Student: The target is the Inhibitor I9 domain of the subtilisin-like serine protease EN45_076310 from Penicillium chrysogenum. The binder is a nanobody, with residues numbered sequentially along the chain.
Target: SYIVVMNDGVSTAQFETHRNWAANVHARTRSLKGGESGPGKHFDINGMKGYSASFDDRTVKDIASDPTVKYVEPDMVVN
Starting binder: QVQLVESGGGSVQAGGSLRLSCAASGRTSSIYSMAWFRQAPGKERENVAVINFLSDSTYYAESVKGRFTISRDNAKNTVYLQMNSLKPEDTAVYYCAAKGGLQRRRNTIRMDLYWGQGTQVTVSS

Predicted structure:
């Protein structure tokens, strides 16, 4: 799984729109083979917004290419 | 490495239309998405519309859905924002943005975000 971190200054509304888009991209990608659940839990810590997600590598590139995303990294401390 | 030039801004009465253009030049083969943002005086810059070249998808801010359309010219690295049914609340500087240049450093994935200089849109009542 991955953590997606949004750019500074992204509003709550923009963040929600992005997560909805990401869920749609995840659902439509031909790289989905089951087991990946797409966007999961999200956080907002003093304006730093992000979410955990189960994406394959193709979907991760699509997400990272979104202009409202700062970066994407592996979520190795999920639990 | 990527330059973005906006055009098409100006003044229009409420209910009118404008079409913005954004031409990308430089290392454009690595651009994976383009977008429009806007910033009104005293407000945060907000995303208005995104066109993602990888997933071939678009999305919009709720405040502009049904009124604005983002599109691109397949033969050129140019995107457009068709703005219909304009309202005074749409008054802002509109910025073009492009995202590209994949960097995979250790386990972190980043892409560069490029900005244009902006074009003023003024909607009078």
């Amino acid at each position: 799984s991955y953590i997606v971190v949004m750019n500074d200054g992204v509003s709550t509304a923009q963040f929600e729109t992005h997560r909805n888009w990401a869920a749609n991209v995840h659902a439509r990608t031909r790289s989905l083979k089951g087991g990946e659940s797409g966007p999961g839990k999200h956080f907002d810590i003093n304006g730093m917004k992000g979410y955990s997600a189960s994406f394959d590598d193709r979907t991760v590139k699509d997400i990272a290419s979104d202009p409202t995303v700062k970066y994407v990294e592996p979520d190795m401390v999920v639990n | 490495q990527v330059q973005l030039v906006e055009s098409g801004g100006g003044s229009v009465q409420a209910g009118g239309s404008l079409r913005l253009s954004c031409a990308a030049s430089g290392r454009t083969s690595s651009i994976y998405s383009m977008a429009w943002f806007r910033q009104a005086p005293g407000k945060e810059r907000e995303n208005v519309a995104v066109i993602n070249f990888l997933s071939d998808s678009t999305y919009y801010a709720e405040s502009v859905k049904g009124r604005f359309t983002i599109s691109r010219d397949n033969a050129k690295n140019t995107v457009y924002l068709q703005m219909n049914s304009l309202k005074p609340e749409d008054t802002a500087v509109y910025y073009c943005a492009a995202k590209g240049g994949l960097q995979r450093r250790r386990n972190t994935i980043r892409m560069d975000l490029y900005w244009g200089q902006g074009t003023q849109v003024t909607v009078s009542s």
Which part of the target does the binder face?

Tutor: It faces two helical stretches, T17 to T29 and R58 to S65, then the loop D66 to V69 and the strand K70 to P74. In the starting model, the binder's CDR2 lies along the helices: N52 and Y59 meet W21, and L54 meets K61 and D62. In CDR3, K99 hydrogen-bonds to the backbone of A64, D66 and V69, while I109 pairs backbone to backbone with V72. Both the structures and the outcomes we discuss are computed from modelled interfaces, not measured, so real binding remains unknown.

Student: Start with Y32W+Y59D+N107T, which touches CDR1, CDR2 and CDR3. Should this mutant be expected to bind the target worse than the reference?

Tutor: Yes, far worse, by prediction. In the reference, Y32 rests on K61, N107 on P74, and Y59 on T17, W21 and D66, with a hydrogen bond to D66. The mutant has no dependable modelled placement, so its new contacts can't be read. One likely factor is Y59D, which swaps an aromatic ring for a negative charge beside acidic D66. The reference stays as it was.

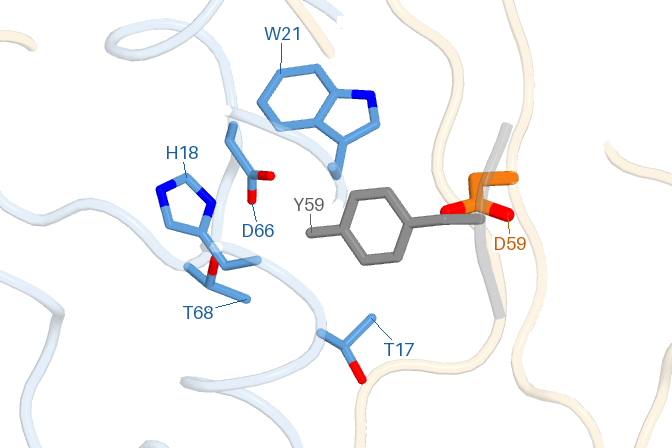
Close-up of Y59D, with the old side chain gray, the new one orange, and target residues including T17, W21 and D66 blue. Here and below, any dashes link polar atoms that lie close in one sampled model; some don't hold up in repeat predictions, and the text doesn't count them.

Student: Next is Y32A+S33A+L54N, two edits in CDR1 and one in CDR2. Is this mutant predicted to gain or lose affinity for the target?

Tutor: Neither; predicted affinity is about the same. A32 gives up K61 and only grazes S65. A33 loses the serine's hydrogen bond to the S65 backbone but still touches S65 and P67. N54 trades leucine's contacts with K61 and D62 for a hydrogen bond to D62. Polar N54 suits that acid, and perhaps this offsets some of the losses. The edits are not carried forward.

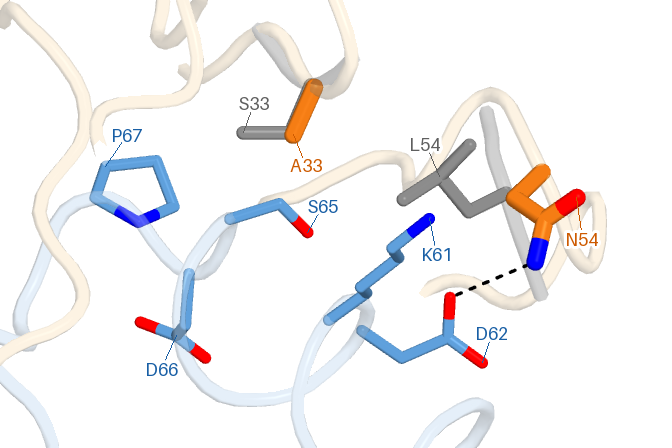
Close-up of S33A and L54N, with target residues including K61, D62, S65 and P67.

Student: Relative to the reference, would Y32R+S33K+A35N+S55D be expected to raise or lower binding?

Tutor: Lower it, by a wide predicted margin. S33 and A35 sit against P67 in the reference, Y32 against K61, and S55, in CDR2, against V25. The model finds no reliable arrangement for the mutant. A plausible reason is charge: R32 would face the positive K61, and K33 puts a long charged chain where a small serine fits. Four edits arrive together, so none can be singled out. The reference stands.

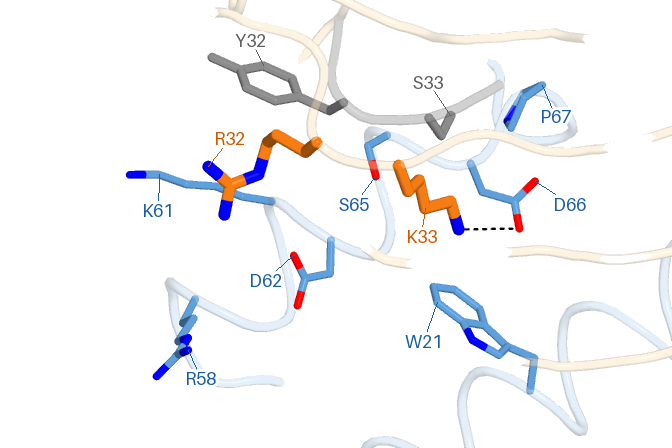
Close-up of Y32R and S33K, with target residues including K61, S65, D66 and P67.

Student: L54E+T108H+R110Y changes CDR2 once and CDR3 twice. Should this mutant be considered a downgrade?

Tutor: No, it is predicted to be essentially a lateral move. E54 loses K61 and just brushes D62, as might be expected when two acids meet. H108 keeps T108's contact with Y71 and adds E73, including a hydrogen bond. Y110 holds on to Y71 as R110 did. Elsewhere, N52 loses its contact with W21. The gains and losses may roughly cancel, and the reference is unchanged.

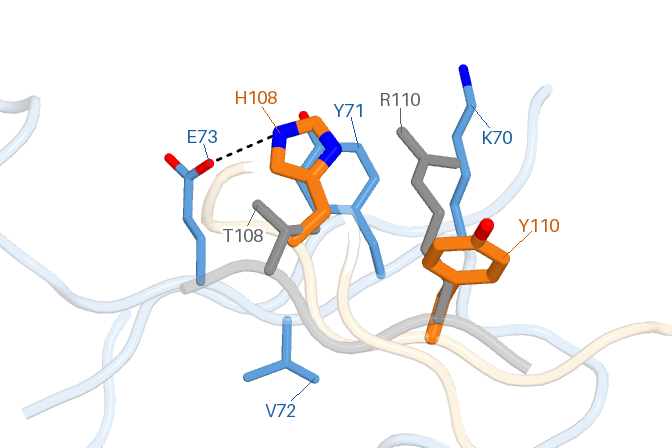
Close-up of T108H and R110Y, with target residues K70, Y71, V72 and E73.

Student: Is V50G+S57A+Y59P, all in CDR2, predicted to weaken or strengthen binding to the target?

Tutor: The prediction is that it weakens binding severely. V50 normally covers P67, S57 hydrogen-bonds to W21, and Y59 spans T17, W21 and D66. Each edit removes something useful: G50 has no side chain, A57 has no hydroxyl, and P59 has no aromatic ring. The modelled interface is no longer trustworthy, though the combination doesn't show which loss matters most. The reference stays.

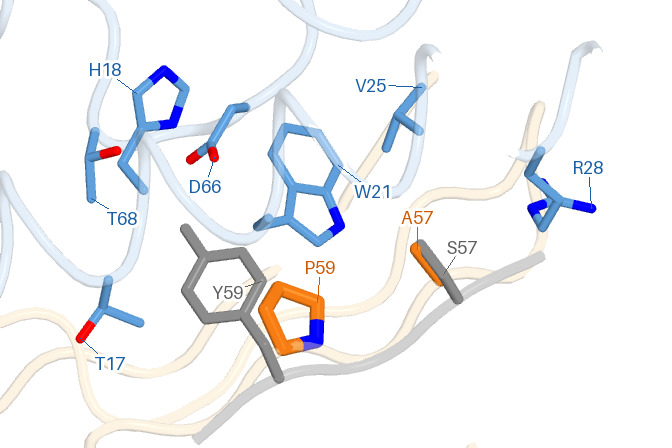
Close-up of S57A and Y59P, with target residues including T17, W21, R28 and D66.

Student: Now Y32S+S55T+N107G, one edit in each CDR. Should it be expected to bind worse than the reference?

Tutor: No, it is predicted to bind better. S32 drops K61 and lightly meets S65. T55 keeps V25 and adds D62, which fits threonine's extra methyl group. G107 has only slight contact with V72, E73 and P74. Yet N52 loses its hydrogen bond to the D62 backbone and M111 loses A64, so the contacts don't fully explain the gain. All three edits carry forward: the reference now has S32, T55 and G107.

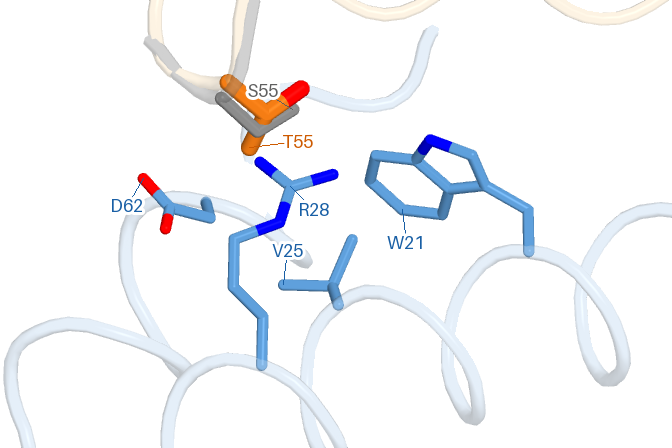
Close-up of S55T, with target residues W21, V25, R28 and D62.

Student: On that new reference, is A35T+K99R+R106I predicted to gain or lose affinity?

Tutor: It loses a great deal of predicted affinity. A35 touches P67, and K99 hydrogen-bonds to the backbone of A64, D66 and V69 while resting on S65. R106 has no regular target contact. The mutant's placement is unresolved. Arginine keeps lysine's positive charge but is bulkier, so K99's fit may depend on shape as well as charge. A35T could also contribute. Nothing carries forward.

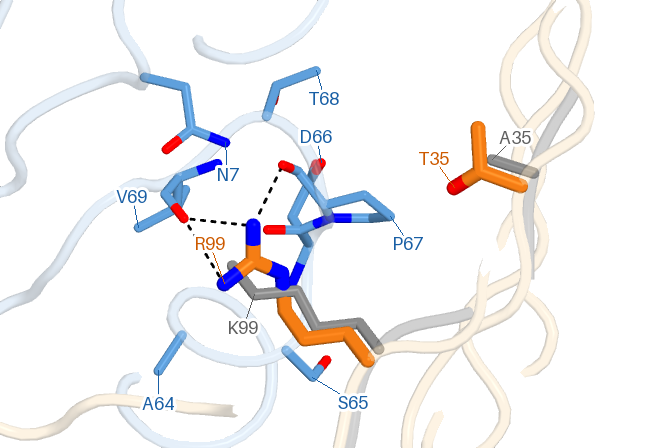
Close-up of A35T and K99R, with target residues including A64, S65, D66, P67 and V69.

Student: Would S33G+V50R+S57G be expected to raise or lower binding?

Tutor: Lower it, and by a lot, according to the prediction. G33 and G57 remove the side chains that hydrogen-bond to the S65 backbone and to W21. R50 replaces a compact hydrophobic residue next to P67 with a long charged one, which is probably a poor match there. No reliable pose emerges, and the three effects can't be separated. The reference is kept.

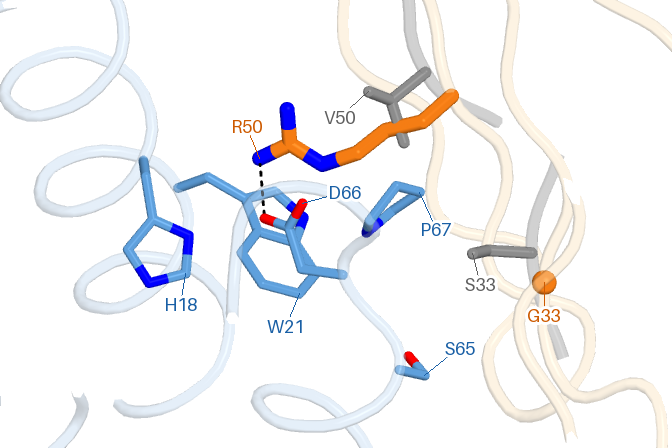
Close-up of S33G and V50R, with target residues including W21, S65, D66 and P67.

Student: Is L54I+Y59V+T108W a downgrade?

Tutor: Yes, a large one by prediction. L54 touches K61, D62 and S65, Y59 covers T17, W21 and D66, and T108 rests on Y71. V59 stays hydrophobic but lacks tyrosine's ring and hydroxyl, which may leave W21 and D66 poorly served. W108 is also much bigger than threonine. The model can't settle the mutant, and the reference remains.

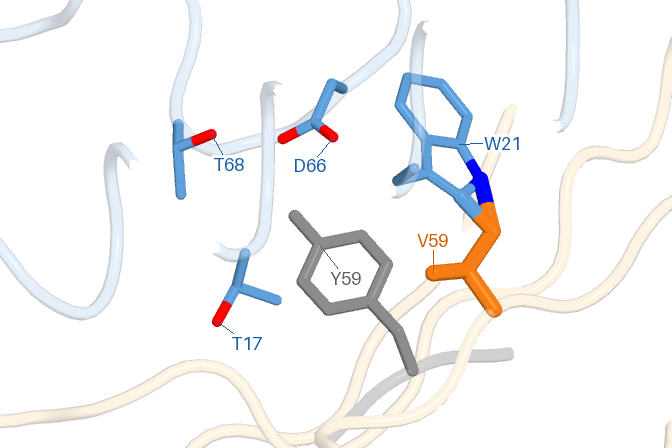
Close-up of Y59V, with target residues T17, W21, D66 and T68.

Student: What about K99S+T108V+I109K, all in CDR3: is it predicted to weaken or strengthen binding?

Tutor: It is predicted to weaken binding drastically. S99 is short and uncharged, so it probably can't replace lysine's hydrogen bonds to the backbone of A64, D66 and V69. I109 touches V60 and pairs with V72 through its backbone, and K109 brings a charge to that hydrophobic contact. With no dependable pose, the blame stays shared. The reference holds.

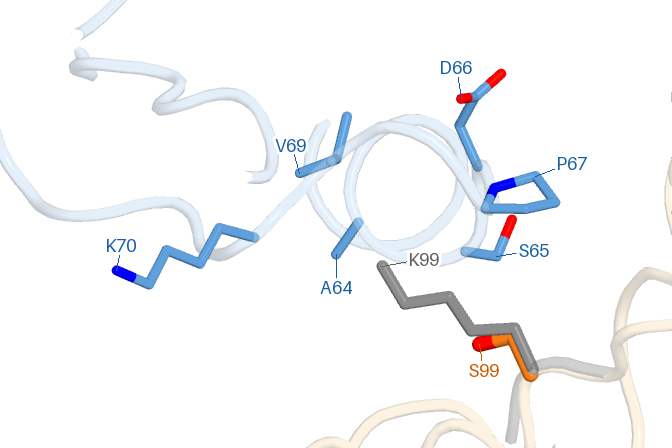
Close-up of K99S, laid onto the earlier design's pose, with target residues including A64, S65, D66 and V69.

Student: Should S32Y+K99R+R106D+R110E be expected to bind worse than the reference?

Tutor: Yes, much worse, as modelled. S32Y restores the starting residue, which was compatible with a modelled interface, so it seems unlikely to explain the collapse alone. K99R alters the lysine that hydrogen-bonds to the loop, and R110E reverses the charge beside Y71. Those two look like stronger suspects, but they aren't isolated. None of the edits is kept.

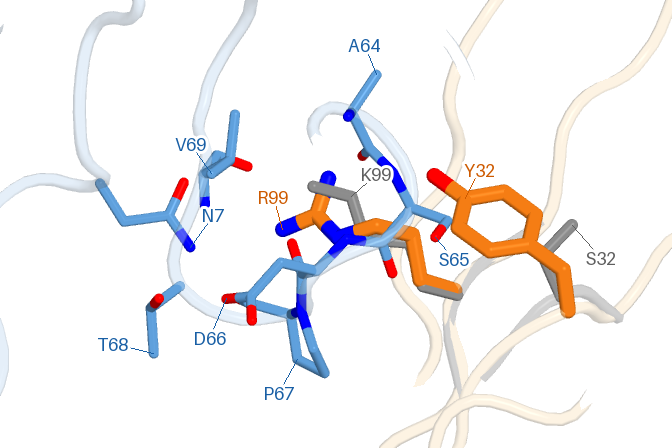
Close-up of S32Y and K99R, laid onto the earlier design's pose, with target residues including A64, S65, D66 and V69.

Student: Is S32Q+L54F+I109W predicted to gain or lose affinity?

Tutor: It loses affinity, with a large predicted drop. S32 makes only a light contact with S65, while L54 meets K61, D62 and S65. W109 is far larger than the isoleucine touching V60, so crowding is a reasonable guess, and F54 adds bulk too. The interface can't be placed with confidence. The reference is unchanged.

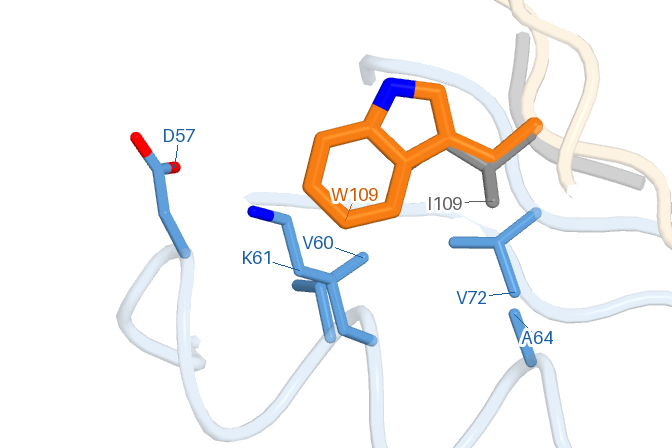
Close-up of I109W, with target residues including V60, K61, A64 and V72.

Student: Would S32T+T55Y+I109H be expected to raise or lower binding?

Tutor: It is predicted to lower binding, by a lot. T55 fits against V25 and D62, and Y55 puts a much larger ring there. H109 replaces a hydrophobic side chain beside V60 with a polar one. Either could disturb the fit, but the modelled pose is too uncertain to tell. The reference stays.

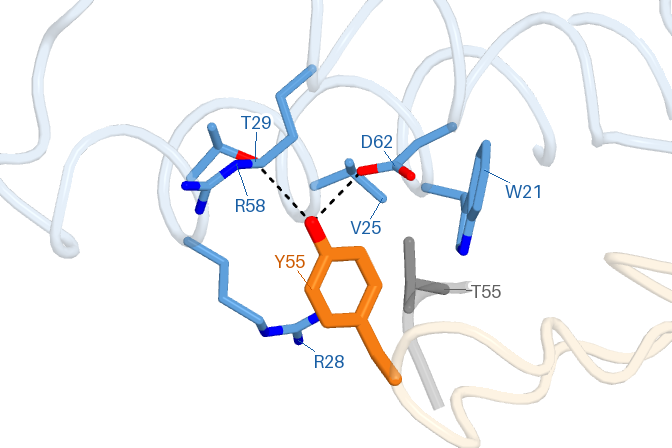
Close-up of T55Y, with target residues including V25, T29, R58 and D62.

Student: N52F+D56P sits in CDR2, with Q103R in CDR3. Is this mutant a downgrade?

Tutor: No, it is a predicted upgrade. N52 touches W21 and hydrogen-bonds to S65. F52 gives up that bond but covers W21 and D66, and an aromatic ring is a natural partner for tryptophan. Positions 56 and 103 show no regular target contact before or after. L102 gains K61, while S33 loses P67 and L54 loses D62. F52 is the clearest visible change, not a proven cause. F52, P56 and R103 join the reference.

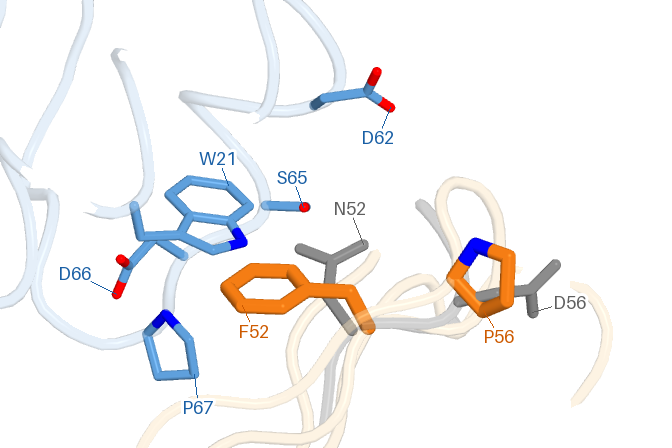
Close-up of N52F and D56P, with target residues including W21, D62, S65 and D66.

Student: Is F52N+T55S+T58S+R104I predicted to weaken or strengthen binding?

Tutor: The prediction is that it weakens binding. N52 recovers the hydrogen bond to S65 and keeps W21 but loses D66. S55 has only faint contact with V25 and D62, consistent with its smaller side chain. Positions 58 and 104 make no regular contact in either model. L54 regains D62, but K99 loses P67. Less hydrophobic cover near W21 may matter, though the edits are mixed. The reference stands.

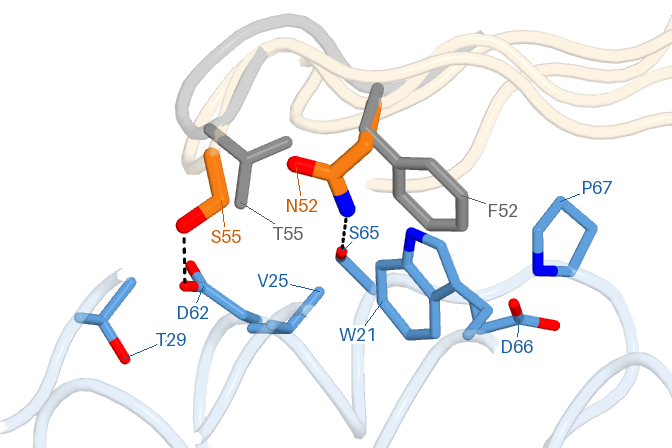
Close-up of F52N and T55S, with target residues including W21, V25, D62 and D66.

Student: Should F53W+Y59F+L102Y be expected to bind worse than the reference?

Tutor: Yes, worse, according to the prediction. F59 keeps T17 but loses W21 and the D66 contacts, including the hydrogen bond that tyrosine's hydroxyl allowed. W53 finds no regular contact, and Y102 still meets K61. S57 also loses its hydrogen bond to W21. The weaker hold on W21 may explain the drop, but no single edit is isolated. The reference is retained.

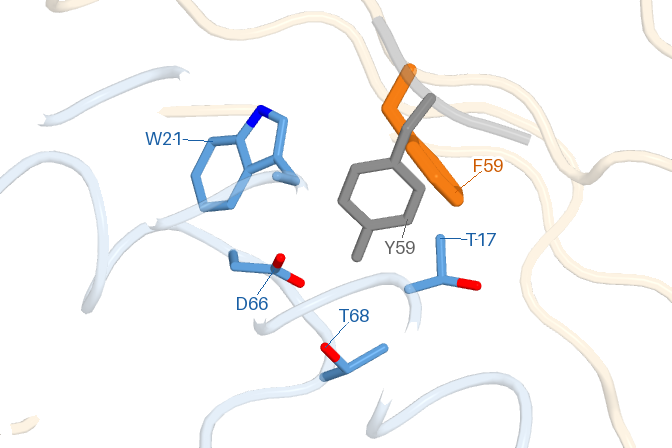
Close-up of Y59F, with target residues T17, W21, D66 and T68.

Student: F53W+L54A+Y59F+R106D repeats two of those edits without L102Y. Is it predicted to gain or lose affinity?

Tutor: It gains predicted affinity. F59 again loses D66 but this time keeps both T17 and W21. A54 touches R58 and K61, and its backbone hydrogen-bonds to D62. F52 adds D62, and T55 adds T29 plus a backbone hydrogen bond to R58. W53 and D106 make only light contacts, with D62 and P74. Small A54 may allow a closer approach here. So F53W and Y59F aren't harmful in every setting, though the credit remains shared. All four edits carry forward.

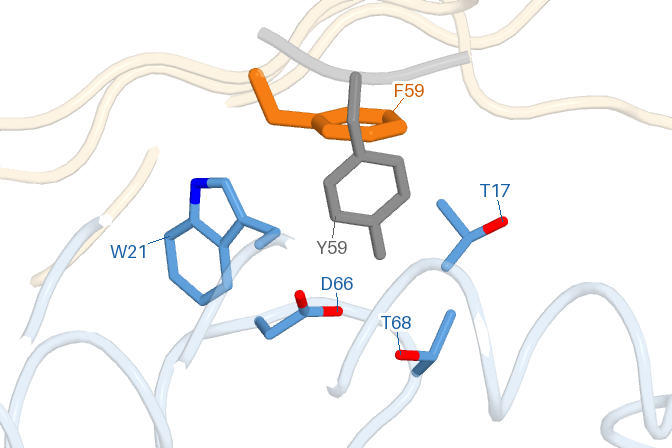
Close-up of Y59F, with target residues T17, W21, D66 and T68.

Student: Which design is best overall?

Tutor: This last mutant, predicted to be far better than the start. It combines Y32S, N52F, F53W, L54A, S55T, D56P, Y59F, Q103R, R106D and N107G.
Final binder: QVQLVESGGGSVQAGGSLRLSCAASGRTSSISSMAWFRQAPGKERENVAVIFWATPSTFYAESVKGRFTISRDNAKNTVYLQMNSLKPEDTAVYYCAAKGGLRRRDGTIRMDLYWGQGTQVTVSS

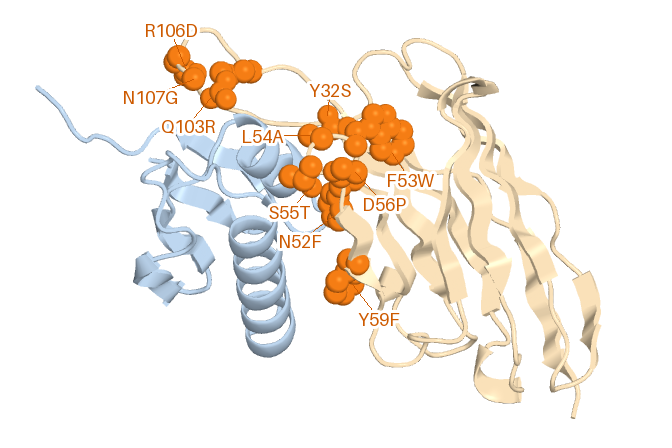
The whole final complex, with the target pale blue, the binder pale orange, and side chains that differ from the start shown as orange spheres.

Student: What does this target want from a binder?

Tutor: The predictions favor a hydrophobic, largely aromatic patch over W21: F52, with F59 or tyrosine at 59. Aspartate, proline and valine at 59 all appear in mutants predicted to fare far worse. Beside it, T55 suits the V25, T29 and D62 area, where a small side chain with a hydroxyl seems to fit and tyrosine looks risky. At 54, alanine accompanies the best result, and asparagine and glutamate are tolerated, but isoleucine and phenylalanine appear only in large predicted losses.

Around the loop, keep K99 for the backbone of A64, D66 and V69; neither arginine nor serine fares well there. Keep V50 hydrophobic against P67, and keep I109 beside V72, avoiding lysine, tryptophan and histidine. A small residue at 33 is sensible: serine bonds to S65 and alanine is tolerated, but glycine and lysine accompany large losses. At 110, arginine or tyrosine can meet Y71, while glutamate is suspect. Most of these warnings come from combined edits, so they are cautions to test one at a time, not settled rules.